The surface that the binder covers on EV215_1929, a putative regulatory protein from bacteria, combines a hydrophobic strand with flanking helices that carry both nonpolar and charged side chains.

Target sequence: MGVIRIGFGNIAMKNRIIAIVSPDTAPSKRLKERAKNENLLIDATNGKKTRALIITDSNHVIMSAINPETLLGRIEKGEK

The starting design is a 78-residue minibinder: QRYRRILAEFILDQAEEEENGKKEKINLIFILFGPGSSEEKSEEEKKTARAARKAARALKNGNVEEARKFGRYIESLA

Here is the predicted structure of the unmutated complex.
């Protein structure tokens, strides 16, 4: 169990992450809008371009300026 | 356990976009409760994780039918 850095000093618990998706598709934009409307959208981009949406088991969606492949590497590298 | 429904809806929505010819780069990575946490999770959560990884693989390969299959399976667990 551990954490990963998701940008600008923000961290996420690895064991609470369900999925990491590209923000650029229509389904991703709908996912983001729904989370925003339910007050479940967390902005961890510090105003920079969103490059990933992180879905958690608490139903939150976290916006990160770190691309999905980098985030995956952090999760996999720290899994042991 | 609302996250299963959210996950299923996203997978099914993404498969429909693929079927409709929206060929966007999809960097879809499903990581359900990393290896260190899986021992604390129910069998239902483990099934969800396996299905989500298969759905993600299917979406990367453009296999709409397979993606839809696993999305509906996750929906059935919700």
């Amino acid at each position: 169990m551990g954490v990963i850095r998701i940008g600008f000093g923000n961290i996420a618990m690895k064991n609470r992450i369900i999925a990491i998706v590209s923000p650029d598709t229509a389904p991703s934009k709908r996912l983001k809008e729904r989370a925003k409307n339910e007050n479940l959208l967390i902005d961890a981009t510090n105003g920079k371009k969103t490059r990933a949406l992180i879905i958690t088991d608490s139903n939150h969606v976290i916006m990160s300026a770190i691309n999905p492949e980098t985030l995956l590497g952090r999760i996999e590298k720290g899994e042991k | 356990q609302r996250y299963r429904r959210i996950l299923a809806e996203f997978i099914l929505d993404q498969a429909e976009e693929e079927e409709n010819g929206k060929k966007e780069k999809i960097n879809l990575i499903f990581i359900l409760f990393g290896p260190g946490s899986s021992e604390e999770k129910s069998e239902e959560e483990k099934k969800t994780a396996r299905a989500a990884r298969k759905a993600a693989r299917a979406l990367k390969n453009g296999n709409v039918e397979e993606a839809r299959k696993f999305g509906r399976y996750i929906e059935s667990l919700a």

Its first helix lies across the target's Pro27, Arg30 and Asn59, while its strand and adjoining loops follow target residues 17 to 22. All structures here are computed rather than measured, so every effect on binding is a prediction. Each step mutates the binder and compares it with the reference, the best design so far.

## Step 1: Phe10

With leucine in place of Phe10, the design is less likely to bind, by the model. The phenylalanine rests against the target's Val21, Pro27, Ser28 and Leu31, whereas the variant cannot be placed reliably. Leucine is also hydrophobic, but probably covers this patch less well than a broad ring. Phe10 stays.

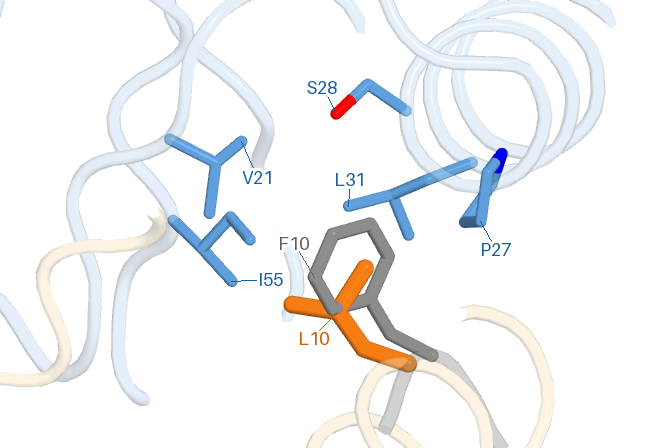
Leucine (orange) in place of the binder's Phe10 (gray), with target residues in blue, including Val21, Pro27 and Leu31. Here and below, any dashes link polar atoms that lie close in one sampled model; the text goes by what most predictions agree on, which may be fewer bonds.

## Step 2: Tyr3, Asp13 and Glu17

Arginine in place of Tyr3, glutamate in place of Asp13 and lysine in place of Glu17 are together expected to hurt badly. In the reference, Tyr3 lies against the target's Ile18 and Asp57, and both acids pair with its Arg30. The variant has no dependable pose and is dropped. Lysine may repel that arginine, but no single mutation can be blamed.

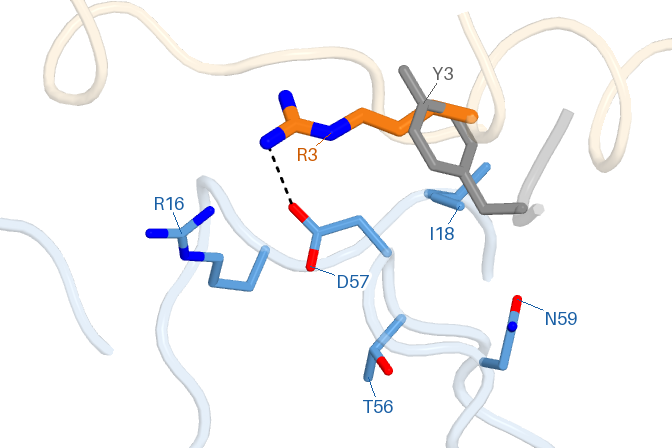
Arginine in place of Tyr3, near the target's Ile18, Asp57 and Asn59.

## Step 3: Phe70

Leucine in place of Phe70 is expected to make little difference. Neither residue, in the binder's third helix, keeps in contact with the target. A hydrogen bond appears between binder Glu24 and the backbone of target Ala26, without evident benefit, and the reference stands.

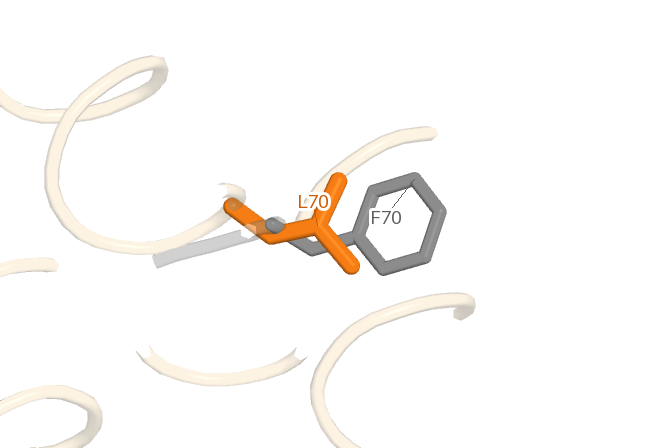
Leucine in place of Phe70, with no target residue near enough to draw.

## Step 4: Asp13

Tyrosine in place of Asp13 is expected to hurt. The aspartate sits against the target's Pro27 and forms a salt bridge, a pairing of opposite charges, with its Arg30. The variant's placement is uncertain; the lost charge or the added bulk could be responsible. Asp13 is retained.

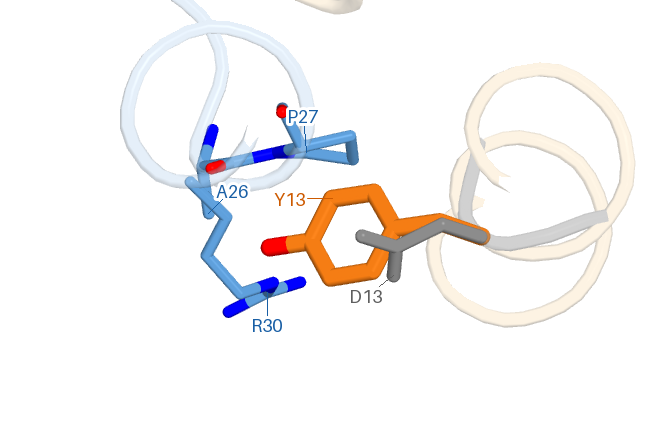
Tyrosine in place of Asp13, overlaid on the earlier pose beside the target's Ala26, Pro27 and Arg30.

## Step 5: Phe33

Proline in place of Phe33 leaves the design about as likely to bind, by the model. This loop phenylalanine touches the target's Ile18 and Asp57 and shares a backbone hydrogen bond with its Ile17. Proline, which lacks an amide hydrogen, only grazes Ile17, so those contacts seem dispensable here. The mutation is not adopted.

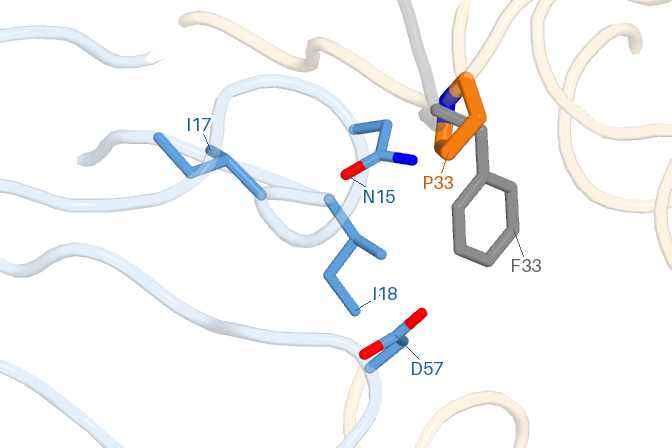
Proline in place of Phe33, near the target's Ile17, Ile18 and Asp57.

## Step 6: Glu9

By the model, isoleucine in place of Glu9 makes binding far less likely. The glutamate reaches from the first helix to form a salt bridge with the target's Arg34, and no reliable pose emerges for the variant. Isoleucine cannot pair with a charge, which suggests that this bridge matters. Glu9 stays.

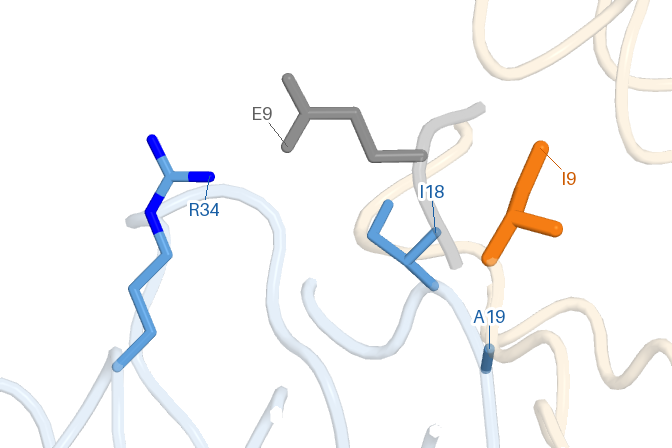
Isoleucine in place of Glu9, overlaid on the earlier pose with the target's Ile18, Ala19 and Arg34.

## Step 7: Glu24

Histidine in place of Glu24 is expected neither to help nor to hurt. The loop glutamate only brushes the target's Asp24, Thr25 and Ala26, and histidine makes no lasting contact. There seems to be little to lose here, and the reference is unchanged.

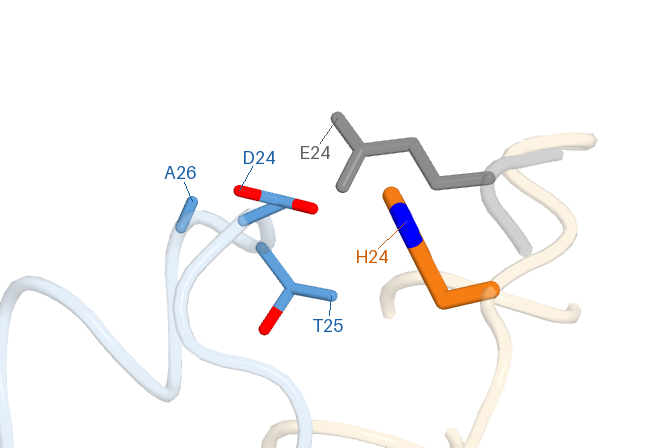
Histidine in place of the binder's Glu24, near the target's Asp24, Thr25 and Ala26.

## Step 8: Leu32

Valine in place of Leu32 is expected to help. Leucine leans on the target's Ile18, whereas valine joins it through a hydrogen bond between their backbones. Valine branches close to the backbone and favors an extended shape, so it may help the binder's strand pair with the target's. This variant becomes the reference.

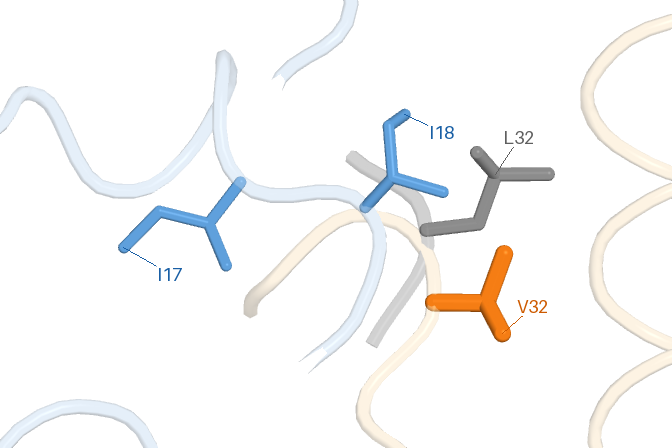
Valine in place of Leu32, beside the target's Ile17 and Ile18.

## Step 9: Arg2, Gln14 and Gly34

With lysine in place of Arg2, leucine in place of Gln14 and asparagine in place of Gly34, the design is much less likely to bind, by the model. Arg2 pairs with target Glu38, Gln14 hydrogen-bonds to target Thr25, and Gly34 hardly reaches the target. The variant lacks a trustworthy pose and is discarded. Leucine's side chain cannot form a hydrogen bond, which is one possible cause among several.

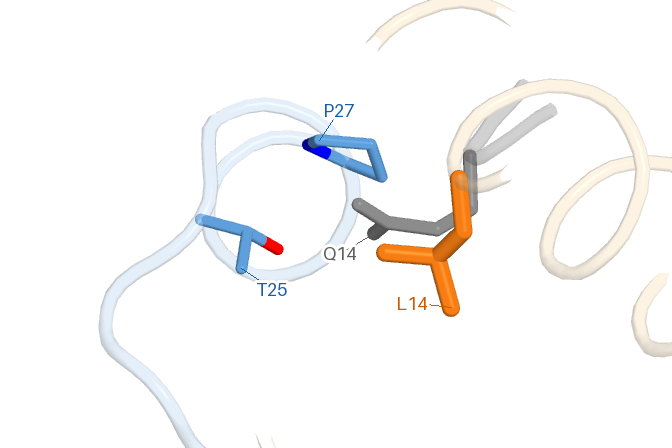
Leucine in place of Gln14, near the target's Thr25 and Pro27.

## Step 10: Tyr3, Ile26 and Gly34

Tryptophan in place of Tyr3, valine in place of Ile26 and aspartate in place of Gly34 together make binding more likely, by the model. Tryptophan preserves the packing against the target's Ile18 and Asp57 and the backbone hydrogen bond to its Asn59. In the loops, Val26 skims target Ser22 and Asp34 has no steady partner. Elsewhere, the binder's Arg2, Phe30 and Lys41 gain packing against the target's Asn59, Ile20 and Asp57, respectively. The larger ring may seat the helix better, but its effect is not isolated. All three mutations carry forward.

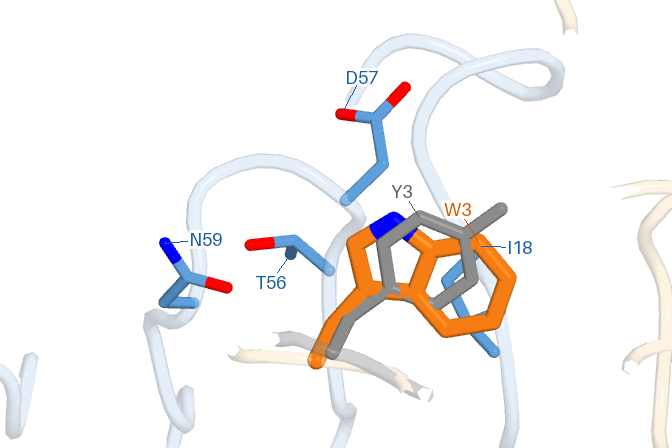
Tryptophan in place of Tyr3, with the target's Ile18, Asp57 and Asn59.

## Step 11: Phe10

Isoleucine in place of Phe10 is expected to hurt severely. Of the target patch under the ring, isoleucine reaches only Leu31. The binder shifts, and its Glu17 loses the salt bridge to target Arg30. As with leucine, hydrophobicity alone appears insufficient, and the phenylalanine stays.

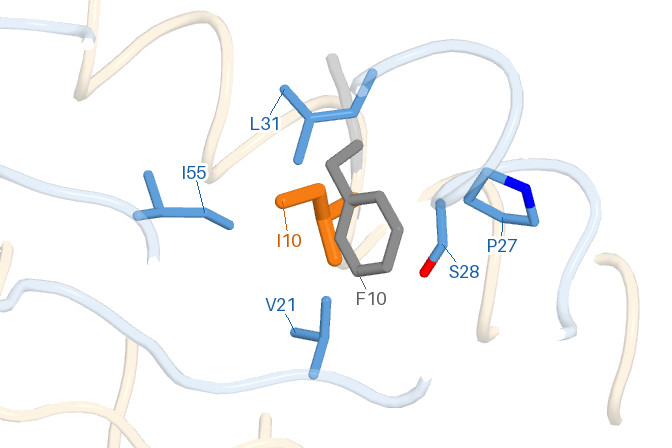
Isoleucine in place of Phe10, near the target's Val21, Pro27, Ser28 and Leu31.

## Step 12: Glu17, Phe30 and Glu39

Glutamine in place of Glu17, methionine in place of Phe30 and aspartate in place of Glu39 are expected to have little net effect. Gln17 still touches target Pro27 but loses the bridge to Arg30. On the strand, Met30 gives up packing against the target's Ile20, Pro68 and Leu72 for glancing contacts, while Asp39 loses a faint touch on target Asn15. The Glu17 bridge may be expendable, although opposing effects could cancel. None of these mutations is kept.

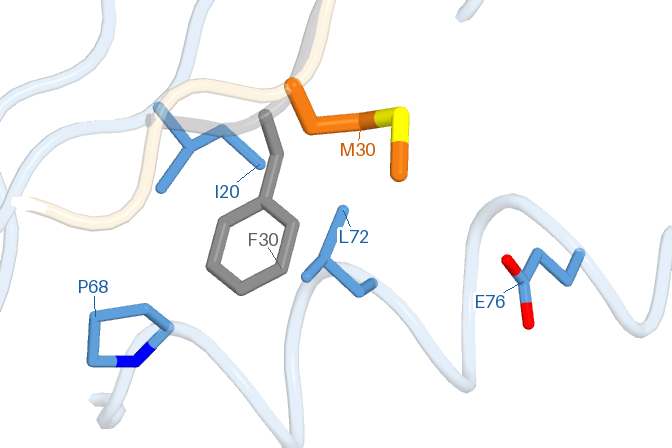
Methionine in place of Phe30, near the target's Ile20, Pro68 and Leu72.

## Step 13: Asn27

Tyrosine in place of Asn27 makes the design less likely to bind, by the model. The loop asparagine nestles against target Thr25, whereas tyrosine only brushes target Ser22. The binder's Val32 and Lys41 also lose packing, so the bulky ring may disturb the fit beyond its own loop. Asn27 remains.

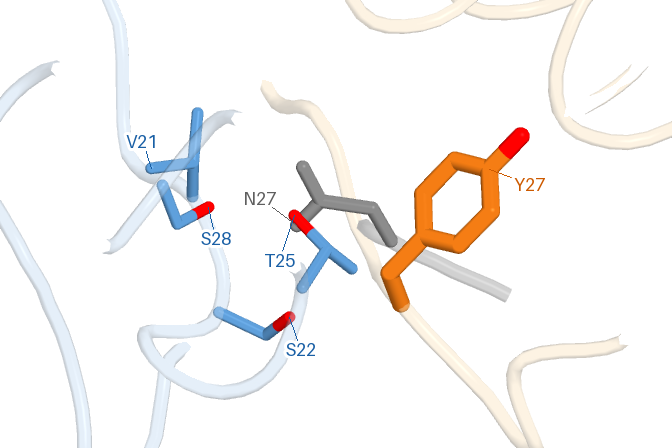
Tyrosine in place of Asn27, near the target's Ser22 and Thr25.

## Step 14: Arg2

With glutamine in place of Arg2, modeled binding is about as likely as before. The salt bridge to the target's Glu38 becomes a hydrogen bond, and contact with its Asn59 persists. A neutral polar side chain apparently suffices, but the reference keeps arginine.

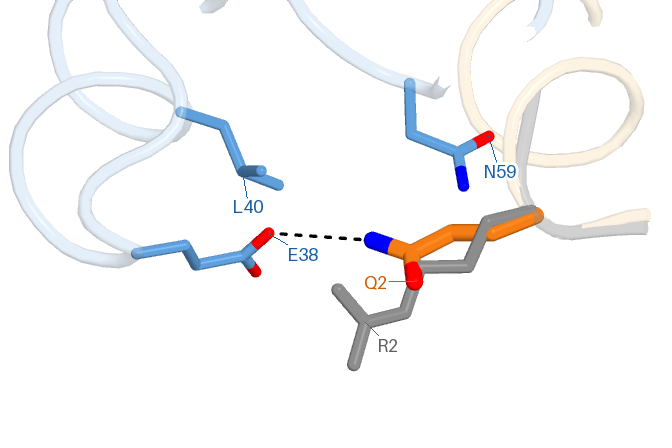
Glutamine in place of Arg2, with the target's Glu38, Leu40 and Asn59.

## Step 15: Phe33

Histidine in place of Phe33 is expected to hurt. Packing moves from the target's Ile18 to its Asn15, and backbone pairing along the binder's strand rearranges. Since proline was tolerated in an earlier reference, losing phenylalanine is not explanation enough; histidine may pull the loop into a less favorable position. It is not retained.

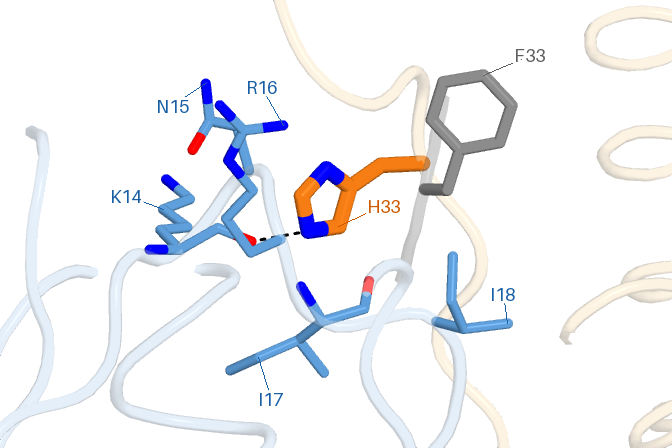
Histidine in place of Phe33, near the target's Asn15, Ile17 and Ile18.

## Step 16: Ile29

Lysine in place of Ile29 makes binding more likely, by the model. In the current reference, this loop isoleucine rests on target Val21. Lysine instead bonds through its backbone to the target's Ser22, lies along Pro68 and Glu69, and forms a salt bridge with Glu69. Its long hydrocarbon stem and charged tip plausibly suit this partly acidic surface.

Neighboring contacts rearrange too: binder Phe30 takes over Val21, and binder Ile31 gains backbone pairing with target Ile20 and packing against Leu72. Although the first helix loses some packing, the variant becomes the reference.

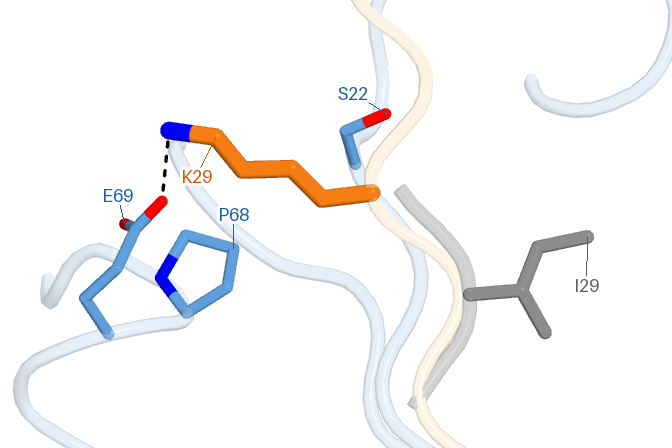
Lysine in place of Ile29, with the old binder overlaid on the new pose beside the target's Ser22, Pro68 and Glu69.

## Step 17: Leu7

Phenylalanine in place of Leu7 is expected to hurt greatly. Leucine, in the first helix, touches target Ile18; the ring meets target Ala19 instead, and binder Lys29 loses its hydrogen bonds to target Ser22. The extra bulk may push the binder out of alignment with the target's strand. Leu7 stays.

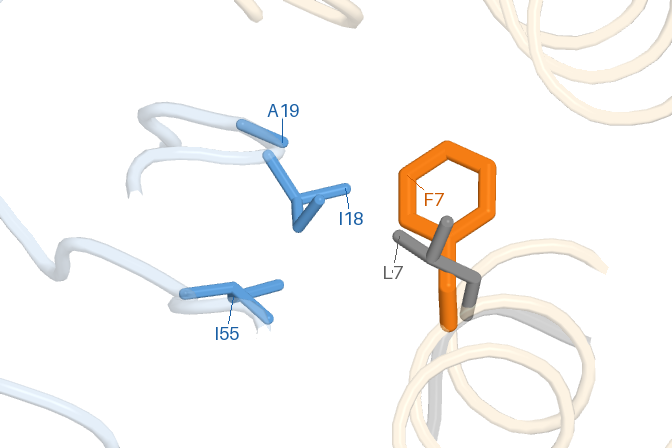
Phenylalanine in place of Leu7, near the target's Ile18, Ala19 and Ile55.

## Step 18: Phe10, Glu17 and Lys29

Glutamine in place of Phe10, methionine in place of Glu17 and asparagine in place of Lys29 leave the design far less likely to bind, by the model. Gln10 hydrogen-bonds to the backbone of target Pro27 but no longer covers Val21. Met17 and Asn29 remain in contact with the target but lose the salt bridges to its Arg30 and Glu69. Earlier steps point toward positions 10 and 29, though their shares cannot be separated. The reference stands.

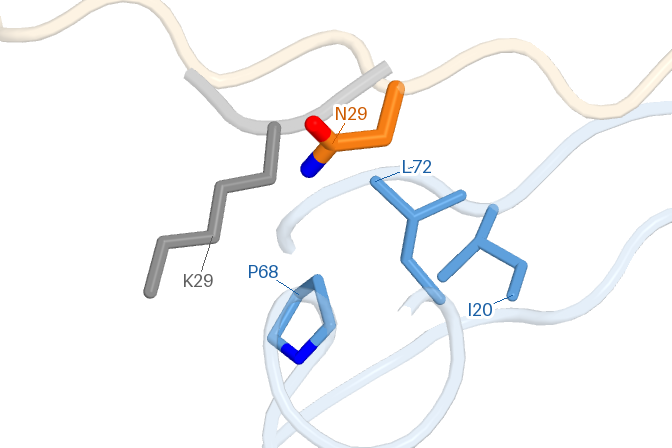
Asparagine in place of Lys29, with the old binder overlaid on the new pose near the target's Ile20, Pro68 and Leu72.

## Step 19: Ile31

Tyrosine in place of Ile31 is expected to help. It keeps the backbone hydrogen bond to the target's Ile20 and the contact with its Leu72, and adds packing against Ile20. The ring probably covers the hydrophobic surface between the target's strand and helix more fully. This mutation is kept.

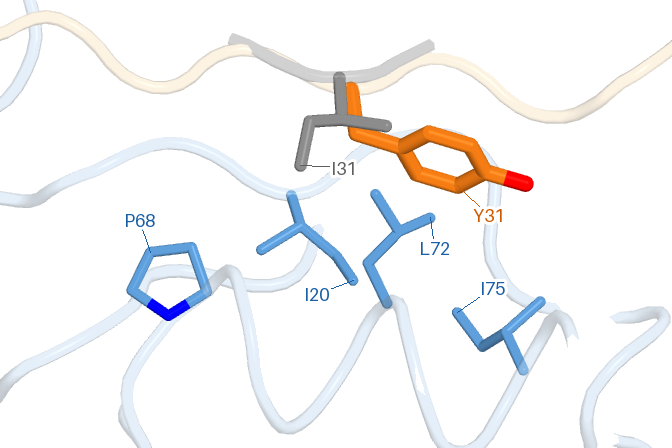
Tyrosine in place of Ile31, with the target's Ile20, Pro68, Leu72 and Ile75.

## The resulting design

The best design carries Trp3, Val26, Lys29, Tyr31, Val32 and Asp34, and by the model it is far more likely to bind than the starting design.

Its sequence: QRWRRILAEFILDQAEEEENGKKEKVNLKFYVFDPGSSEEKSEEEKKTARAARKAARALKNGNVEEARKFGRYIESLA

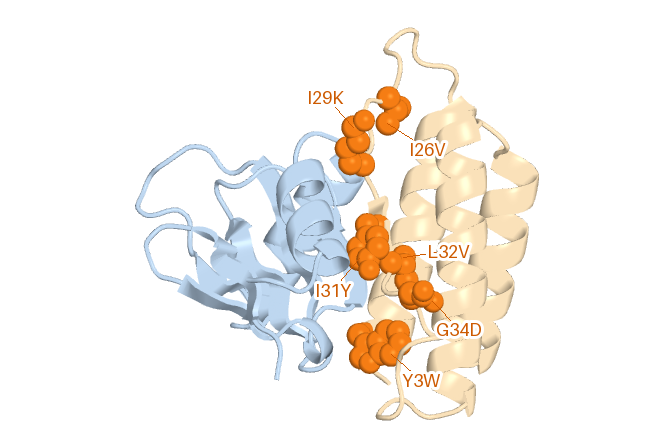
The final complex, with the target in pale blue, the binder in pale orange and the mutated side chains as orange spheres.

On the binder's first helix, the predictions favor phenylalanine at position 10 over the target's Val21 and Pro27, leucine at 7 against its Ile18, and probably an aromatic residue at 3. Around these they favor acids at 9 and 13, facing the target's Arg34 and Arg30. A hydrogen-bonding side chain at 14 may also matter, while the charges at 2 and 17 appear less important.

Along the binder's strand and loops, they favor backbone pairing with the target's Ile18, Ile20 and Ser22, supported by valine at 32, tyrosine at 31 against target Leu72, and lysine at 29 reaching target Glu69. They argue against removing the ring at 10, replacing the acids at 9 or 13 with hydrophobic residues, adding bulky rings at 7 or 27, and placing histidine at 33.